# Reading a nanobody interface, change by change

The starting design was a 126-residue nanobody that sat against its target mainly through its third binding loop, CDR3. The target was an outer membrane insertion signal domain protein from Persicobacter, possibly just one domain of it.

Target sequence: MVLGLMVFFPKTEGKAQNFNLVGHFGATMLNRPAKFLFDVEGQFGVTRTVMLTSGYQHWDNKNHATFGMRIYPVDGFYLRARGLFWNSADVSLGAGFTKYFDQNWLMEFSGDYYINAKRMGLQVGIGYRF

Starting design: DVQLVESGGGLVQAGGSLRVSCAASGRTSGVTAMGWFRQAPGKEREFVAAITLSDDVTYYADSVKGRFTISRDSAKNTVYLQMNSLKPEDTAVYYCAAIRNSLVGPPIDEDDYDYWGQGTQVTVSS

Computed backbone of the complex, before any changes:
Amino acid sequence: MVLGLMVFFPKTEGKAQNFNLVGHFGATMLNRPAKFLFDVEGQFGVTRTVMLTSGYQHWDNKNHATFGMRIYPVDGFYLRARGLFWNSADVSLGAGFTKYFDQNWLMEFSGDYYINAKRMGLQVGIGYRF
Amino acid sequence: DVQLVESGGGLVQAGGSLRVSCAASGRTSGVTAMGWFRQAPGKEREFVAAITLSDDVTYYADSVKGRFTISRDSAKNTVYLQMNSLKPEDTAVYYCAAIRNSLVGPPIDEDDYDYWGQGTQVTVSS
């Protein structure tokens, strides 16, 4: 798990119709001054309501590889959990909203709580569905 | 528990136009999207167009963009597909379909559709 999880996912997905690449910007906050947050996430649909995710996140001046899962209990709204590794280890729990504008372009809005860091992250994103 | 009835198919010359309709009845309150798929003889069924019912966002296959328009009449639970500039390769059985419940992505995958109509034949002569 040292490498980005995208390296371990590509092979047998074939023509997966629910693969998104999403970039997010935002800030961490709570308990310490706000700091810039940047996130790039690959999102892989495994069922009609569940996605697996992997990517990279920078927050609190540290770099993290991310791996996680999200579930959409209603259209657009999701809940997620992610593990973060590399410069520090953490688990984040969060929620957000995904809005498609057509079959390719999407926006996201997310909030996360980082359990070990005791920080909150808020972010917005733009993504592309392949 | 959702019934979909297509109408409006037929024979048309290349370059012509045709409008197909799909009326939904039954327990329609949980339907989140409606769409059109088509199947030509000897080919797999393929996505054509769809619309999400909450916000009227539309989706089109690349092969029909700019020529086909999907729309709906919420008062009648009816979805329309206006097909312009028809080509012989558009010849197929056109199926209306509907999705009930939540979906992670756009409504373009036939495996996500829960209810299907009987289909209507569209034939484009050269």

All structures and binding effects described here were predicted, not measured. Residues are numbered sequentially along each chain, not by an antibody scheme.

In CDR3, binder V104 lay against target R48, T49, V50, M51 and Y72, and binder D114 formed a salt bridge with target R48. Binder P106 and I108 both rested on target Q103 and R129. From CDR2, binder D55 paired with target K99 and binder Y59 met target D102, while T32 in CDR1 leaned on target D75.

Each mutant was built from the working design, the best one so far, and compared with it.

## CDR3 and the target loops around R48 and V74

The first mutant combined I to L at position 99, L to G at position 103 and P to M at position 106. Binder I99 had only grazed target R48, whereas L103 had lain against it and made a backbone hydrogen bond to target D75. Binder P106 had rested on target Y100, Q103 and R129.

The thing to know about these changes is that they greatly weakened the predicted interaction. No reliable binding arrangement emerged. Adding a glycine while removing a proline may have loosened the loop, though no single change could be blamed.

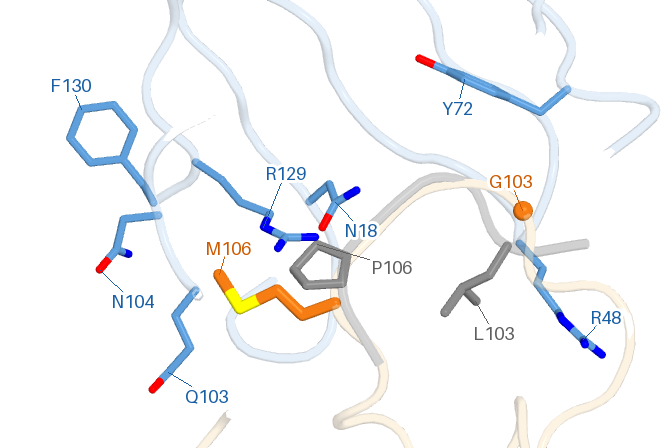
P to M at position 106 and L to G at position 103 near target R48, Q103 and R129, with old side chains gray, new ones orange and target residues blue. Only one of the repeated predictions is pictured each time, with dashes for its possible hydrogen bonds; the description keeps to bonds found in a majority of the models.

The next mutant carried Y to F at position 59 and S to A at position 102. Binder Y59 had touched target D102, and binder S102 had met target V74 and hydrogen-bonded to the backbone of target Y72.

The computed effect was favorable for binding, and this became the working design. Binder F59 touched target Y100 as well as D102, binder A102 stayed against target V74, and binder T32 gained a hydrogen bond to target D75. Each change removed a hydroxyl, perhaps making these surfaces easier to bury, but their contributions could not be separated.

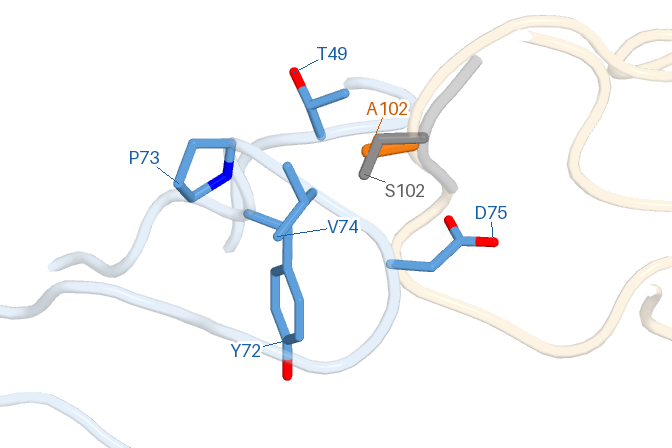
S to A at position 102, beside target Y72, V74 and D75.

Another mutant joined N to Y at position 101, A to H at position 102 and D to Q at position 114. Binder N101 had brushed target R48 and D75, A102 had sat on target V74, and D114 had paired with target R48.

Modeling suggested that the binder lost affinity, so the working design stood. Binder Y101 only skimmed target D75, H102 met target T49 and V74, and Q114 found no lasting partner. Target R48 gained a salt bridge to binder D112 but lost its hydrogen bonds with the backbones of binder R100 and V104. Binder T32 also lost its bond to target D75. The replacement ion pair apparently did not make up for these losses.

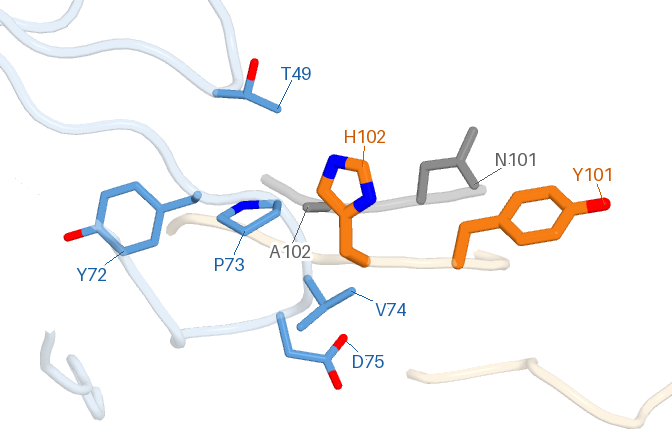
A to H at position 102 and N to Y at position 101, with target T49, V74 and D75.

## The middle of CDR3 and its flanking contacts

G to L at position 105 was tried with D to P at position 111. Both old residues had made only light contact, G105 with target N18 and Y100, and D111 with target K15.

With this pair introduced, predicted affinity fell sharply, and the binder could not be placed with confidence. Glycine permits unusual backbone angles and proline restricts them, so either change might have distorted the loop.

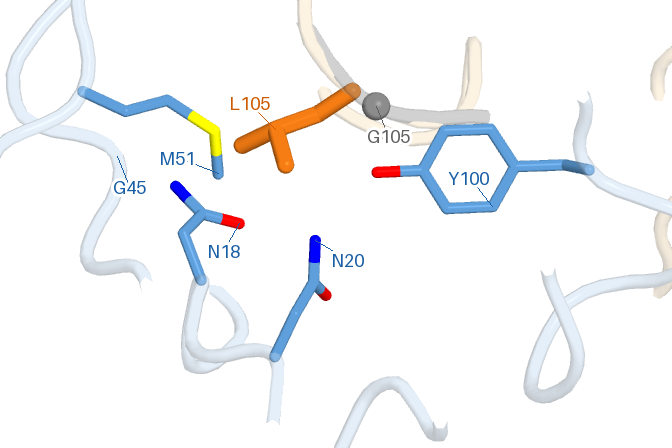
G to L at position 105, among target N18, M51 and Y100.

The following mutant had V to P at position 104 and P to F at position 106. Binder V104 had nestled among target residues 48 to 51 and Y72, its backbone hydrogen-bonded to the backbone of target R48 and to target Y100. Binder P106 had touched target Y100, Q103 and R129.

The main finding was a far weaker modeled interaction. There was no dependable complex to inspect, but moving the proline within the loop could have disturbed its shape and backbone bonding.

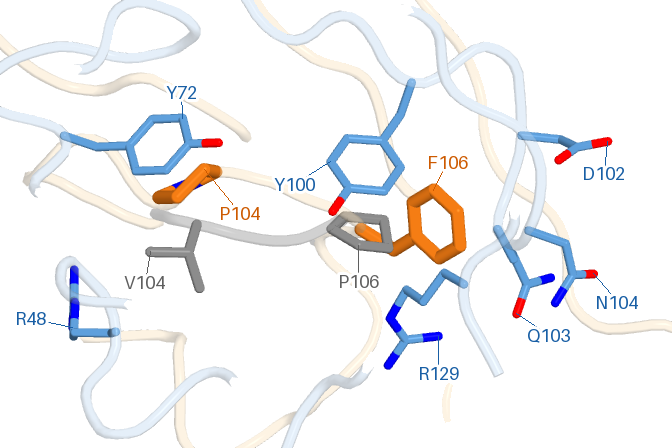
V to P at position 104 and P to F at position 106, laid onto the earlier design's pose near target R48, Y72, Y100 and R129.

D to E at position 55 came together with R to G at position 100. Binder D55 had formed the salt bridge with target K99, and the backbone of binder R100 had bonded to target R48.

The predicted effect was strongly unfavorable, and no convincing placement was found. Glutamate kept the charge and glycine kept the backbone groups, so altered reach or added flexibility were possible causes.

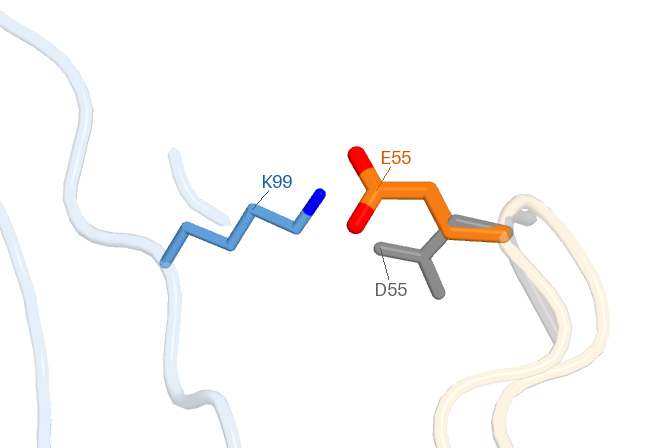
D to E at position 55, with target K99.

D to P at position 109 was tested alone. The aspartate had made only glancing contact with target K15 and A16.

Modeling indicated that the binder lost affinity. The proline just brushed target A16 and R129, which explained little. Farther away, target D75 lost its contacts with binder T32 and its bond to the backbone of binder L103, suggesting that a local constraint had been passed along the loop.

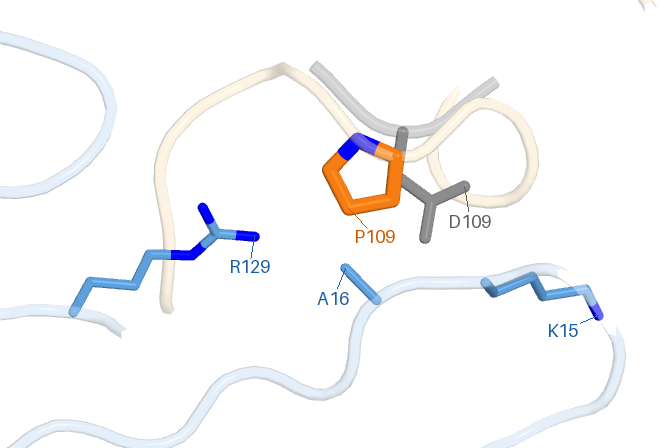
D to P at position 109, near target K15, A16 and R129.

V to P at position 104 was then made by itself, replacing the valine that lay between target R48, M51 and Y72 and paired its backbone with that of target R48.

With proline introduced, computed affinity dropped steeply. It still touched target R48, T49 and Y72 and bonded to target Y100, but the backbone pairing and the contacts with target V50 and M51 vanished. So did the hydrogen bonds from binder T32 and L103 to target D75. Proline has no backbone NH to donate, which probably contributed, along with its poorer fit.

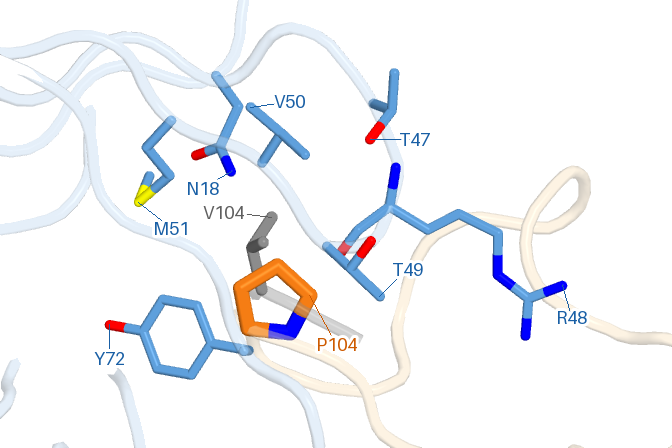
V to P at position 104, among target R48, T49, M51 and Y72.

The next mutant combined A to E at position 102, D to W at position 109 and D to Q at position 111. The alanine had rested on target V74. Both aspartates had grazed target K15, and binder D109 had also grazed target A16.

What mattered was that the predicted interaction became much weaker, leaving the working design unchanged. No trustworthy arrangement emerged. A charge beside nonpolar target V74 may have been costly, but the other changes could equally have been responsible.

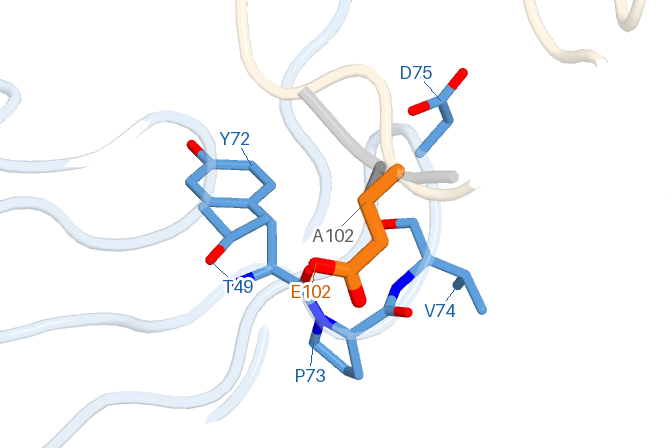
A to E at position 102, laid onto the earlier design's pose beside target Y72, V74 and D75.

## Between target R129 and R48

P to R at position 106 replaced the ring that had rested on target Y100, Q103 and R129.

The modeled effect was favorable for binding, and the mutant became the working design. The arginine lay along target R129 and hydrogen-bonded to the backbones of target Q103, R129 and F130. Its long side chain ends in donors well suited to backbone carbonyls, which plausibly outweighed repulsion from the nearby positive charge of target R129.

The binder also shifted. Its S54 gained a hydrogen bond to target D75, its D55 bonded to the backbone of target Y100, and its V57 met target D102. Meanwhile binder T32 lost its bond to target D75, and binder F59 left target Y100 and D102.

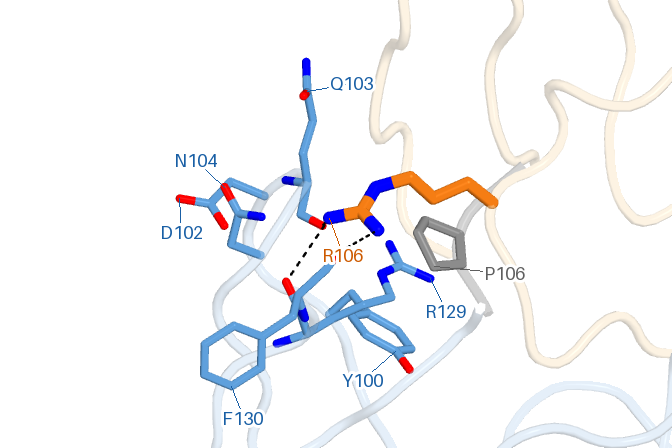
P to R at position 106, with target Q103, R129 and F130.

On this background came F to S at position 59, L to W at position 103 and V to N at position 104. Binder F59 had touched target Q103, and binder L103 had touched target R48. Binder V104 had contacted target R48, T49, M51 and Y72, with backbone bonds to target N18 and R48.

Modeling suggested a large loss of affinity and gave no clear placement. Two nonpolar side chains had become polar and another much bulkier, any of which might have spoiled the fit.

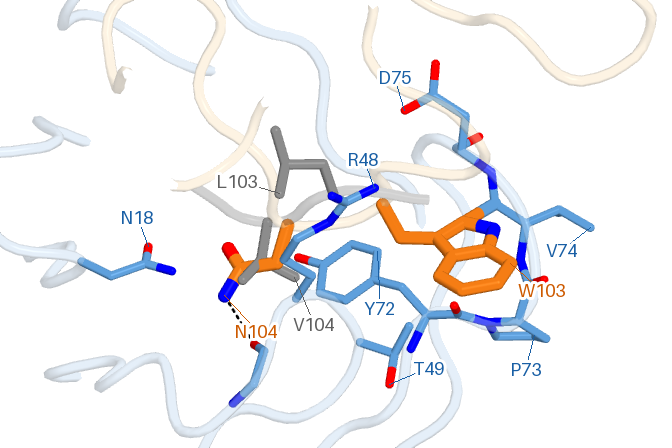
V to N at position 104 and L to W at position 103, near target N18, R48 and Y72.

Another mutant carried F to Y at position 59, I to V at position 99 and N to G at position 101. The phenylalanine had leaned on target Q103, while the other two had scarcely reached target R48.

With these introduced, predicted affinity rose, and all three were carried forward. The restored tyrosine kept the contact with target Q103 and added a hydrogen bond to target R129. Binder V99 still only skimmed target R48, and G101 had no stable partner. Binder T58 lost a backbone bond to target Q103, and binder D112 no longer rested on target R48. The tyrosine hydroxyl may have suited the shifted pose, though its share of the gain was not isolated.

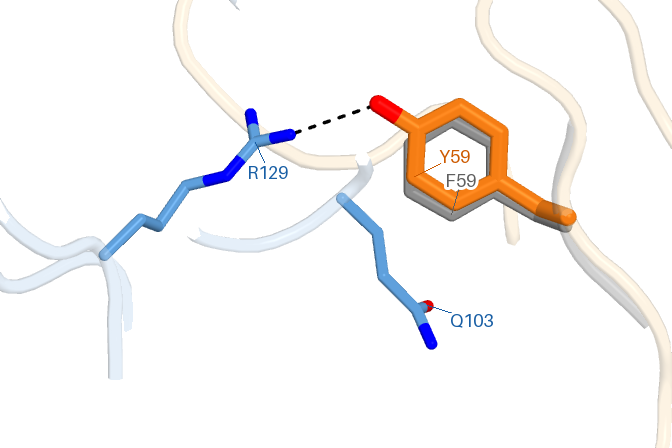
F to Y at position 59, beside target Q103 and R129.

Y to S at position 59 then replaced the side chain that had met target Q103 and bonded to target R129.

The point to note is that this greatly weakened the computed interaction. Serine hardly reached target Q103 and made no bond to R129. Binder S54 lost its bond to target D75 and binder A102 left target Y72, although binder V104 gained a backbone bond to target N18. A hydroxyl apparently could not stand in for the reach and surface of an aromatic ring.

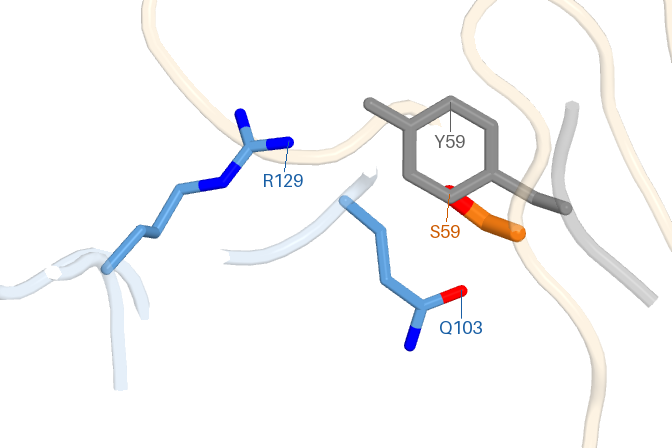
Y to S at position 59, beside target Q103 and R129.

V to Q at position 104 altered the residue that had sat against target R48, T49, M51 and Y72 and paired with the R48 backbone.

The predicted effect was highly unfavorable. Yet glutamine kept those contacts and added hydrogen bonds to target N18 and the backbone of target T47, while binder S54 lost its bond to target D75. The contacts did not readily explain so large a loss. Stripping water from the amide may have cost more than its new bonds returned.

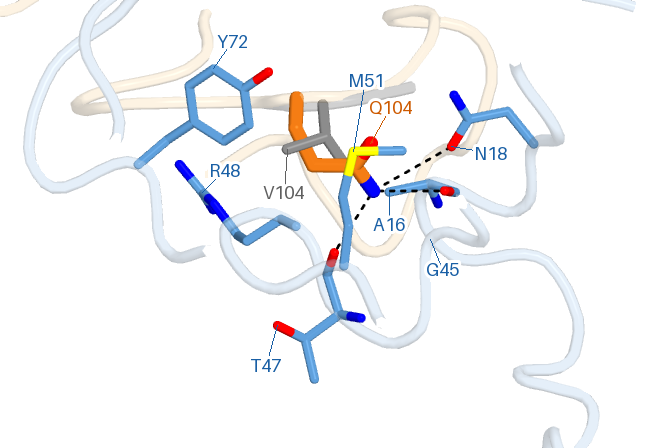
V to Q at position 104, among target N18, T47, R48 and M51.

Y to N at position 59 was paired with L to W at position 103. The tyrosine had engaged target Q103 and R129, and the leucine had lain on target R48.

Modeling suggested that the binder lost much of its affinity, with no credible complex formed. Losing the ring at position 59 may have been enough, as with serine, so the effect of tryptophan remained uncertain.

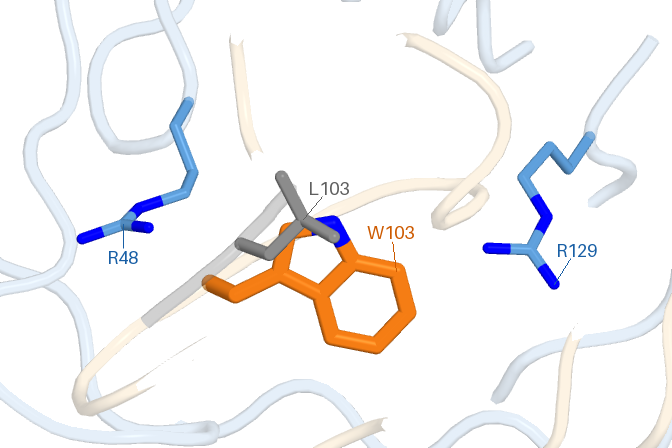
L to W at position 103, with target R48 and R129.

## The interface as a whole

The best design overall carried I to V at position 99, N to G at position 101, S to A at position 102 and P to R at position 106, with position 59 back at tyrosine. It was predicted to bind far better than the start, and its interface was modeled with confidence.

Final design: DVQLVESGGGLVQAGGSLRVSCAASGRTSGVTAMGWFRQAPGKEREFVAAITLSDDVTYYADSVKGRFTISRDSAKNTVYLQMNSLKPEDTAVYYCAAVRGALVGRPIDEDDYDYWGQGTQVTVSS

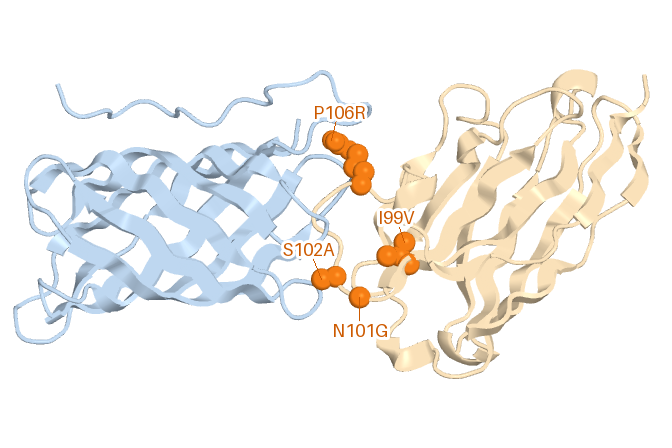
The whole final complex, with the target pale blue, the binder pale orange and side chains that differ from the start as orange spheres.

The predictions favored a binder gathered around target R48, with binder L103 against it, D114 balancing its charge, and the backbones of R100 and V104 bonded to it. At binder position 104 they favored compact, nonpolar valine over proline or glutamine. Near target Q103 and R129, they preferred arginine at binder position 106, reaching the target backbone, and an aromatic ring at position 59. A small alanine at position 102 suited target Y72 and V74, though that evidence came only from combined changes.

The predictions argued against proline at binder positions 104 and 109, against short polar side chains at position 59, and against trading a snug nonpolar fit at position 104 for extra hydrogen bonds.